The target is a DUF86 domain-containing protein from bacteria, and the binder is an 89-residue minibinder.

Target sequence: MVDKEKIRSKIQFIQANILKLQQLKERPQEEFLRDFRNVEAAKHLLQVSIEAMLDIANHIIARNRWTTPATSADSFKILAEKGFFSPEELETFLKMIRFRNRIVPIYQAIDDKEIYHILQRSLDDFRVFMKRIILQLF

Starting binder sequence: SEDLEELIKIVEAMLSVLEQEVEEFNKDNEEAKEHVKLAKKALKLTKKAFKKGKYKKAKKLAKLIVEFAGFGEMGPEEFWEEVQKVVGQ

A structure prediction model produced every structure and every binding outcome described here; none of them was measured in a laboratory.

## Design 1: V66L

Q: What does V66L do to the binder's affinity for the target?

A: It is predicted to lower it, and by a wide margin, so V66 stays in the working design, which is still the starting sequence. V66 sits on the binder's helix 3, where it touches the target's K131, I134 and L135. L66 keeps only I134. Nearby, the binder's E67 loses the target's L135 and E6 loses K4, while M14 gains Q15 and E73 gains a salt bridge with K131. Both side chains are nonpolar, so the likely issue is size: the larger leucine seems to suit this spot less well than valine.

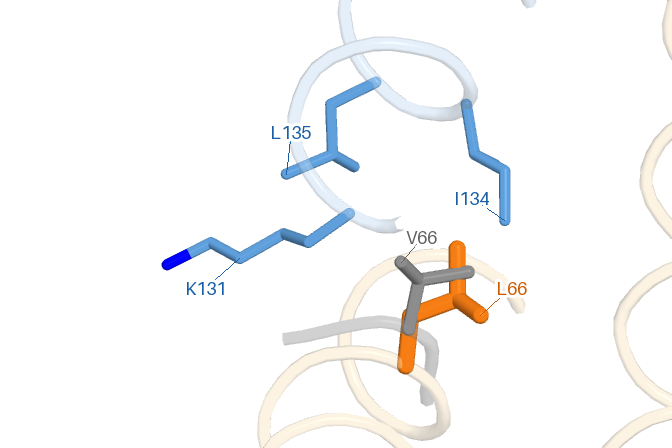
V66L in close-up, with the old side chain in gray, the new one in orange and the target's K131, I134 and L135 in blue. The close-ups each come from a single predicted structure, whose polar contacts are dashed; the text counts only contacts that most of the models share.

## Design 2: F71W

Q: How does F71W change affinity for the target?

A: It probably leaves it unchanged, and the working design keeps F71. This residue is in the loop after helix 3. F71 rests against the target's R127, and its backbone hydrogen-bonds to K131. W71 holds neither contact steadily. Since losing both costs nothing noticeable in the prediction, they probably contribute little to binding in this design.

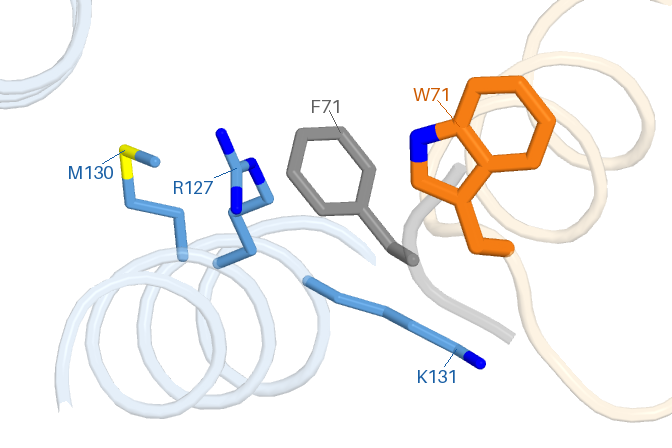
F71W in close-up, with the target's R127, M130 and K131.

## Design 3: A13I/E21H

Q: Does A13I/E21H reduce the binder's affinity for the target?

A: No, it is predicted to raise it, and both substitutions enter the working design. Both positions are on helix 1. A13 touches only the target's Q12, whereas I13 reaches R8 as well. E21 forms a salt bridge with the target's R127; H21 gives that up and lies against Q22 instead. The larger nonpolar side chain at 13 may help by covering more of the target, but the two changes arrive together, so neither can be given the credit.

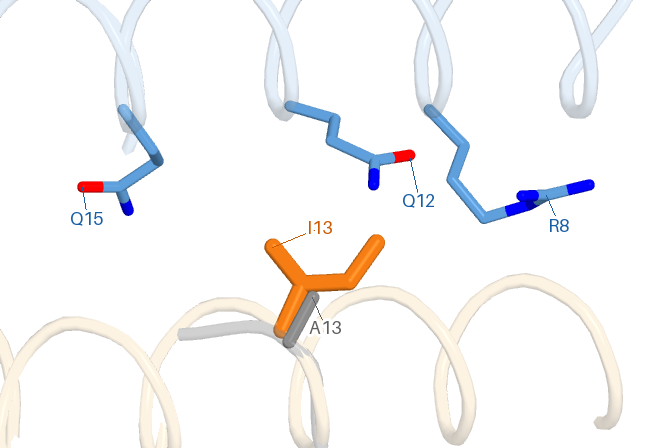
A13I in close-up, with the target's R8, Q12 and Q15.

## Design 4: E6F/F25Y

Q: True or false: compared with the working design, E6F/F25Y changes binding to the target very little.

A: False; binding is predicted to deteriorate badly, and neither substitution is kept. Both residues are on helix 1. E6 touches the target's K4, E5 and R8 and forms a salt bridge with R8, despite having the like-charged E5 close by. F6 touches the same three residues and adds F138, but it has no charge with which to pair with R8. At the other position, F25 covers the target's Q22, Q23 and E26, while Y25 keeps only Q23. The lost charge pairing is a plausible part of the problem, though the design doesn't separate it from the change at 25.

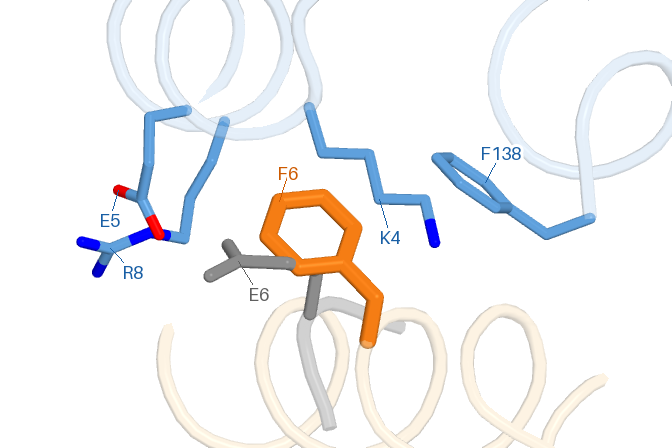
E6F in close-up, with the target's K4, E5, R8 and F138.

## Design 5: K59T

Q: Is binding better after K59T, or not?

A: Not better; it is predicted to be unchanged, and K59 stays. On helix 3, the K59 side chain hydrogen-bonds to the backbone of the target's F138. T59, which is shorter and uncharged, makes no lasting contact with the target. That single hydrogen bond therefore seems to carry little weight.

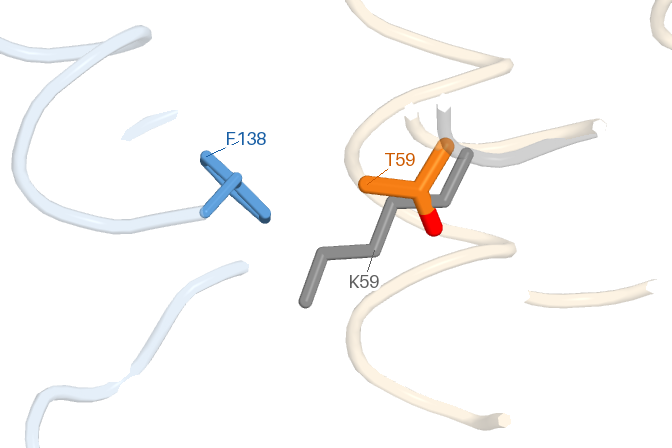
K59T in close-up, with the target's F138.

## Design 6: K9L/V17F

Q: What does K9L/V17F do to the binder's affinity for the target?

A: Nothing meaningful; the predicted affinity holds steady, and the working design keeps K9 and V17. Both are on helix 1. K9 lies against the target's R8 even though both are positively charged, and L9 still touches R8 without that clash of charges. V17 touches the target's Q15 and L19; the larger F17 covers Q12, Q15, A16 and L19. The contacts look at least as good as before, so they don't explain why the pair brings no gain.

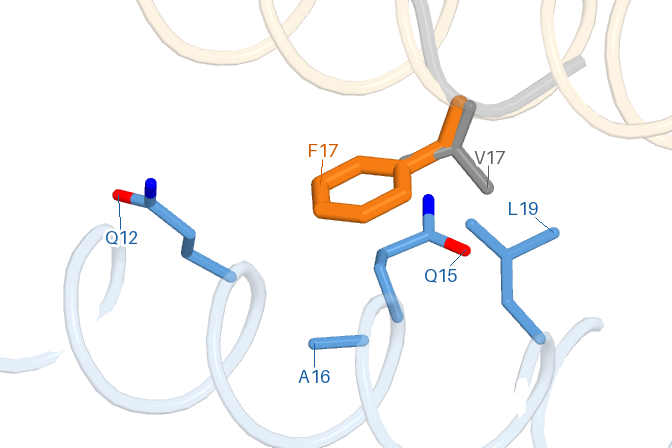
V17F in close-up, with the target's Q12, Q15, A16 and L19.

## Design 7: E6R/G72E

Q: How does E6R/G72E change affinity for the target?

A: It probably lowers it, and by a lot, so both substitutions are dropped. On helix 1, R6 touches the same target residues as E6 did, K4, E5 and R8, but its salt bridge is now with E5 instead of R8. In the loop after helix 3, neither G72 nor E72 has a lasting contact with the target. Elsewhere, the binder's I13 loses R8 and V17 loses Q15. A likely reason is charge: R6 places a positive side chain beside the target's positive K4 and R8. Even so, the two substitutions are not tested apart.

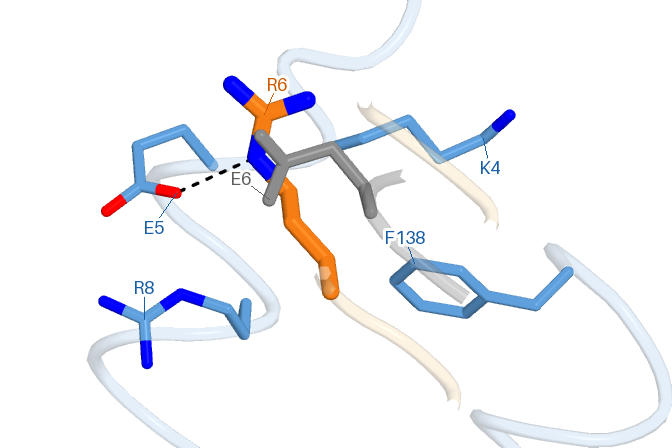
E6R in close-up, with the target's K4, E5, R8 and F138.

## Design 8: D3E/K9L/I10L/F25I

Q: Does D3E/K9L/I10L/F25I reduce the binder's affinity for the target?

A: Yes, it is predicted to reduce it greatly, and the working design stands. All four positions are on helix 1. In the working design, D3 forms a salt bridge with the target's K4, K9 lies against R8, I10 touches R8, I11, I134 and F138, and F25 covers Q22, Q23 and E26. For the new version the model doesn't settle on a reliable arrangement, so there are no trustworthy new contacts to compare. Four changes at once also leave open which of them does the harm.

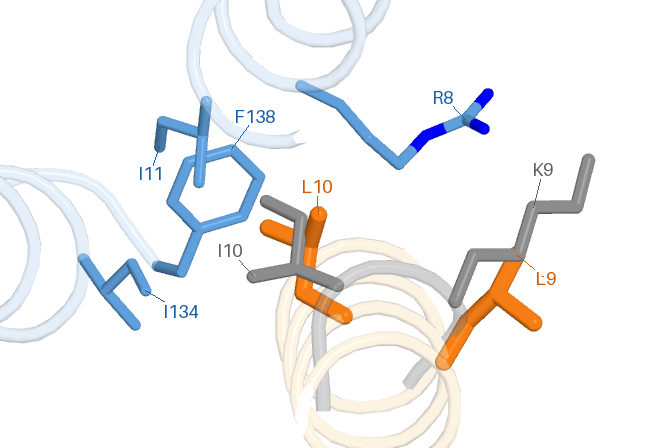
I10L and K9L in close-up, with the target's R8, I11, I134 and F138.

## Design 9: V17F

Q: True or false: compared with the working design, V17F changes binding to the target very little.

A: False; binding is predicted to improve, and F17 joins the working design. On helix 1, V17 touches the target's Q15 and L19, while F17 also takes in Q12 and A16. The binder's E6 no longer rests against R8, but this doesn't cancel the gain. The larger aromatic side chain probably helps by covering more of the target. Design 6 differs from this one only by K9L and shows no gain, so K9L appears to cost something here, for reasons its contacts don't reveal.

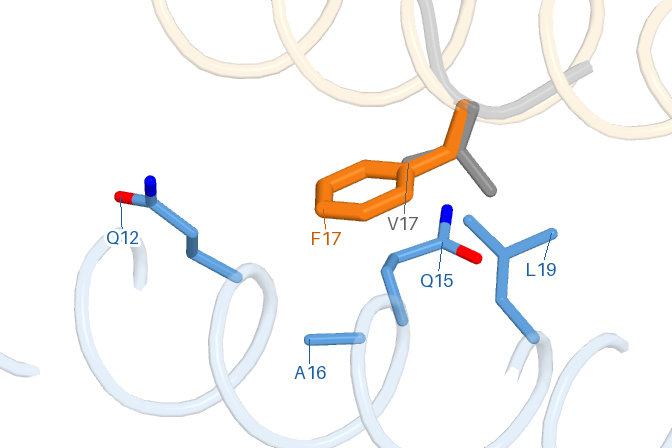
V17F in close-up, with the target's Q12, Q15, A16 and L19.

## Design 10: F17V/Q20N/F25I/K56E

Q: Is binding better after F17V/Q20N/F25I/K56E, or not?

A: Not. It's predicted to be much worse, and none of the four is kept. Three positions are on helix 1. F17 covers the target's Q12, Q15, A16 and L19, but V17 makes only slight contact with Q15 and L19. Q20 touches L19 and N20 doesn't. F25 covers Q22, Q23 and E26, and I25 holds none of them. K56, on helix 3, has no lasting contact before or after its change to glutamate. The smaller side chains on helix 1 probably leave more of the target uncovered, though the share of each can't be told.

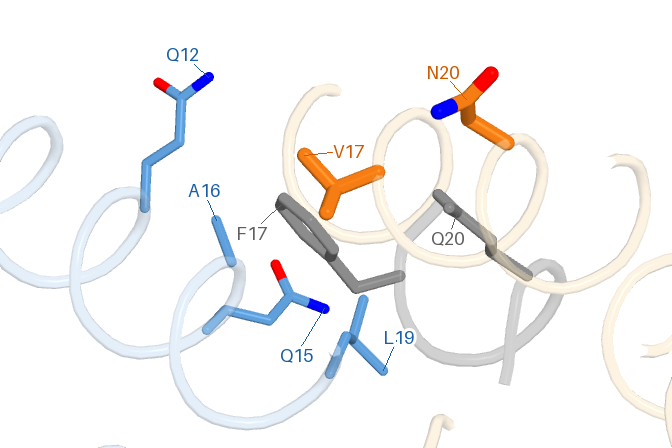
F17V and Q20N in close-up, with the target's Q12, Q15, A16 and L19.

## Design 11: Q20K/G70L

Q: What does Q20K/G70L do to the binder's affinity for the target?

A: It is predicted to lower it, so Q20 and G70 remain. On helix 1, K20 still touches the target's L19, as Q20 does. On helix 3, G70 has no lasting contact, while L70 reaches the target's R127, M130 and K131. Against that, the binder's D3 loses F138 and M14 loses I134. The contacts don't clearly explain the drop; they do show that adding contacts at one position need not improve the whole.

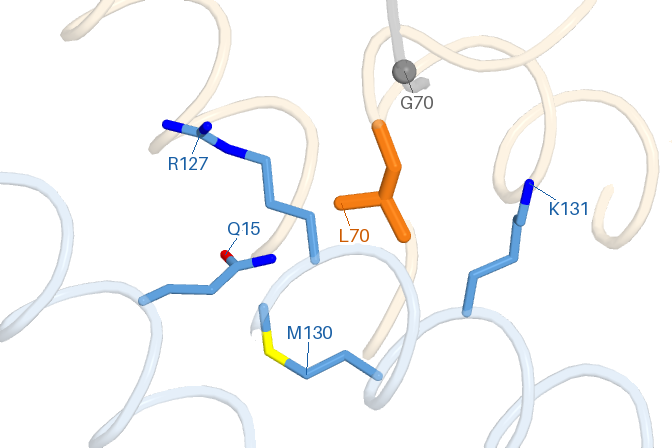
G70L in close-up, with the target's Q15, R127, M130 and K131.

## Design 12: E6D/V66G

Q: How does E6D/V66G change affinity for the target?

A: It probably lowers it sharply, and the working design is unchanged. On helix 1, E6 touches the target's K4 and E5 and forms a salt bridge with R8; D6 has the same charge on a shorter side chain. On helix 3, V66 touches K131, I134 and L135, and G66 has no side chain to replace it. The model gives no dependable placement for this version, so its new contacts can't be read. Losing the nonpolar side chain at 66 is a reasonable suspect, but the two changes are not separated.

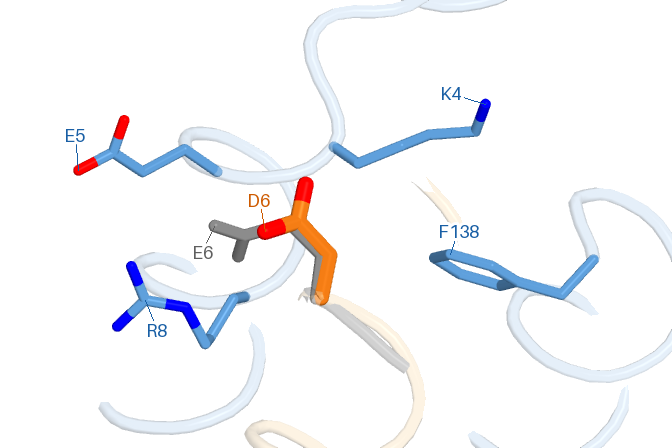
E6D in close-up, with the variant laid onto the earlier design's pose and the target's K4, E5, R8 and F138 shown.

## Design 13: D3E/I10L/F17I/F25I

Q: Does D3E/I10L/F17I/F25I reduce the binder's affinity for the target?

A: Yes, it is predicted to reduce it by a large amount, and nothing is carried forward. All four positions are on helix 1. E3 keeps the salt bridge with the target's K4 but loses F138. L10 keeps R8, I134 and F138 but loses I11. F17 covers Q12, Q15, A16 and L19, whereas I17 holds only Q15. I25 keeps all three of F25's contacts, Q22, Q23 and E26. The biggest visible loss is at 17, where a smaller, non-aromatic side chain probably covers too little, but the other changes may share the blame.

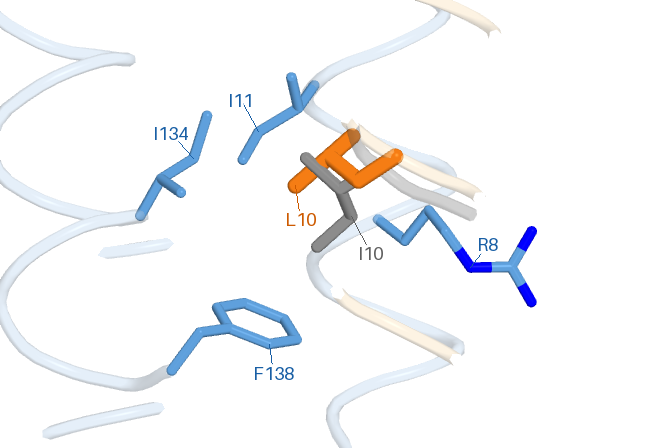
I10L in close-up, with the target's R8, I11, I134 and F138.

## Design 14: N29D/K59R

Q: True or false: compared with the working design, N29D/K59R changes binding to the target very little.

A: True, as far as the prediction goes, and the working design keeps N29 and K59. N29 is in a loop and has no lasting contact with the target, and neither does D29. On helix 3, R59 keeps the side-chain hydrogen bond to the backbone of the target's F138. Arginine is positively charged like lysine, so it is a plausible stand-in.

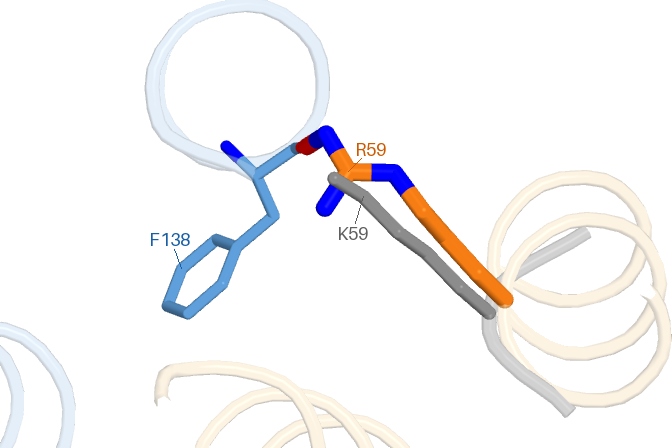
K59R in close-up, with the target's F138.

## Design 15: G70L

Q: Is binding better after G70L, or not?

A: Not. It's predicted to be worse, and G70 stays. On helix 3, G70 has no lasting contact with the target, and here L70 has none either, unlike in Design 11. The contacts at this position therefore don't explain the drop.

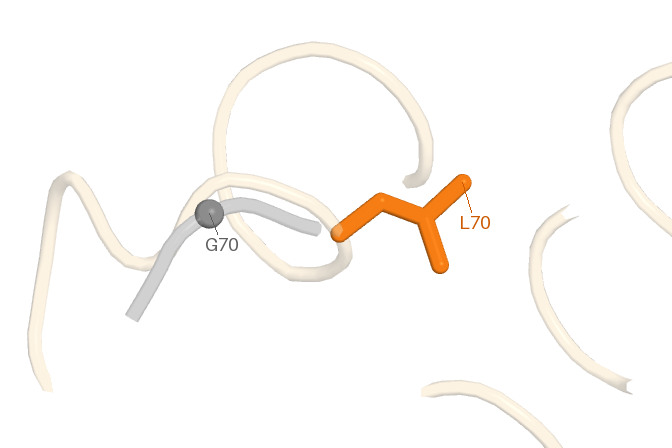
G70L in close-up, with the old binder laid onto the new pose and no target residue close enough to be drawn.

## Design 16: M14I/K33Q/G70L/F71G

Q: What does M14I/K33Q/G70L/F71G do to the binder's affinity for the target?

A: It is predicted to raise it, and all four substitutions enter the working design. On helix 1, M14 touches the target's I134, while I14 makes only light contact with Q15 and I134. K33, on helix 2, has no lasting contact before or after. On helix 3, L70 now lies against R127, M130 and K131. In the loop, F71 has no lasting contact in the working design, but the backbone of G71 hydrogen-bonds to K131. The new contacts at 70 and 71 may help. G70L alone is predicted to be harmful, so any benefit from it must depend on its companions, and which of them matters is not shown.

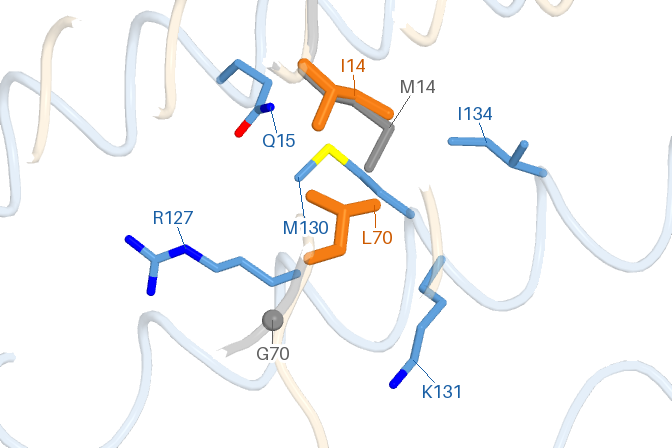
G70L and M14I in close-up, with the target's Q15, R127, M130, K131 and I134.

## The overall best

The last working design is the best overall, and it is predicted to bind far better than the start. It carries A13I, M14I, V17F, E21H, K33Q, G70L and F71G.

Final binder sequence: SEDLEELIKIVEIILSFLEQHVEEFNKDNEEAQEHVKLAKKALKLTKKAFKKGKYKKAKKLAKLIVEFALGGEMGPEEFWEEVQKVVGQ

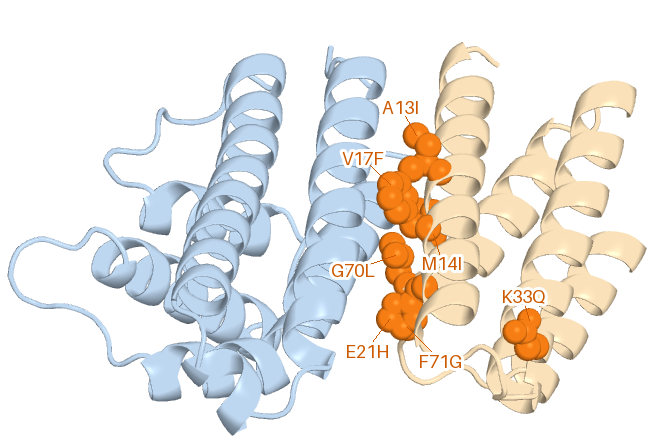
The whole final complex, with the target in pale blue, the binder in pale orange and the side chains that differ from the start as orange spheres.

## What this target wants from a binder

Q: Which positions carry the interface, what does each need, and what is best avoided?

A: The predictions favor two binder helices working together. On helix 1, position 17 has the clearest lesson: a large aromatic side chain covers the target's Q12, Q15, A16 and L19, and F17 beats V17 when tested alone. Position 13 accepts isoleucine, which reaches R8 and Q12, though its benefit is seen only alongside E21H.

Position 6 favors glutamate, which pairs with the target's R8. Phenylalanine, arginine and aspartate all appear in much weaker designs, though always with another change. F25, I10 and D3 are also best left alone, with the same doubt. K9 looks worth keeping, since adding K9L to V17F removes the predicted gain.

On helix 3, position 66 favors valine against K131, I134 and L135; leucine alone is predicted to be much worse. Position 59 is tolerant, because neither threonine nor arginine shifts the prediction. Position 70 depends on its surroundings: leucine is predicted to hurt alone but appears in the best design beside M14I, K33Q and F71G.

The predictions advise against shrinking the side chains that cover the target on helix 1, against putting positive charge at position 6, and against judging a substitution by its contact gains alone.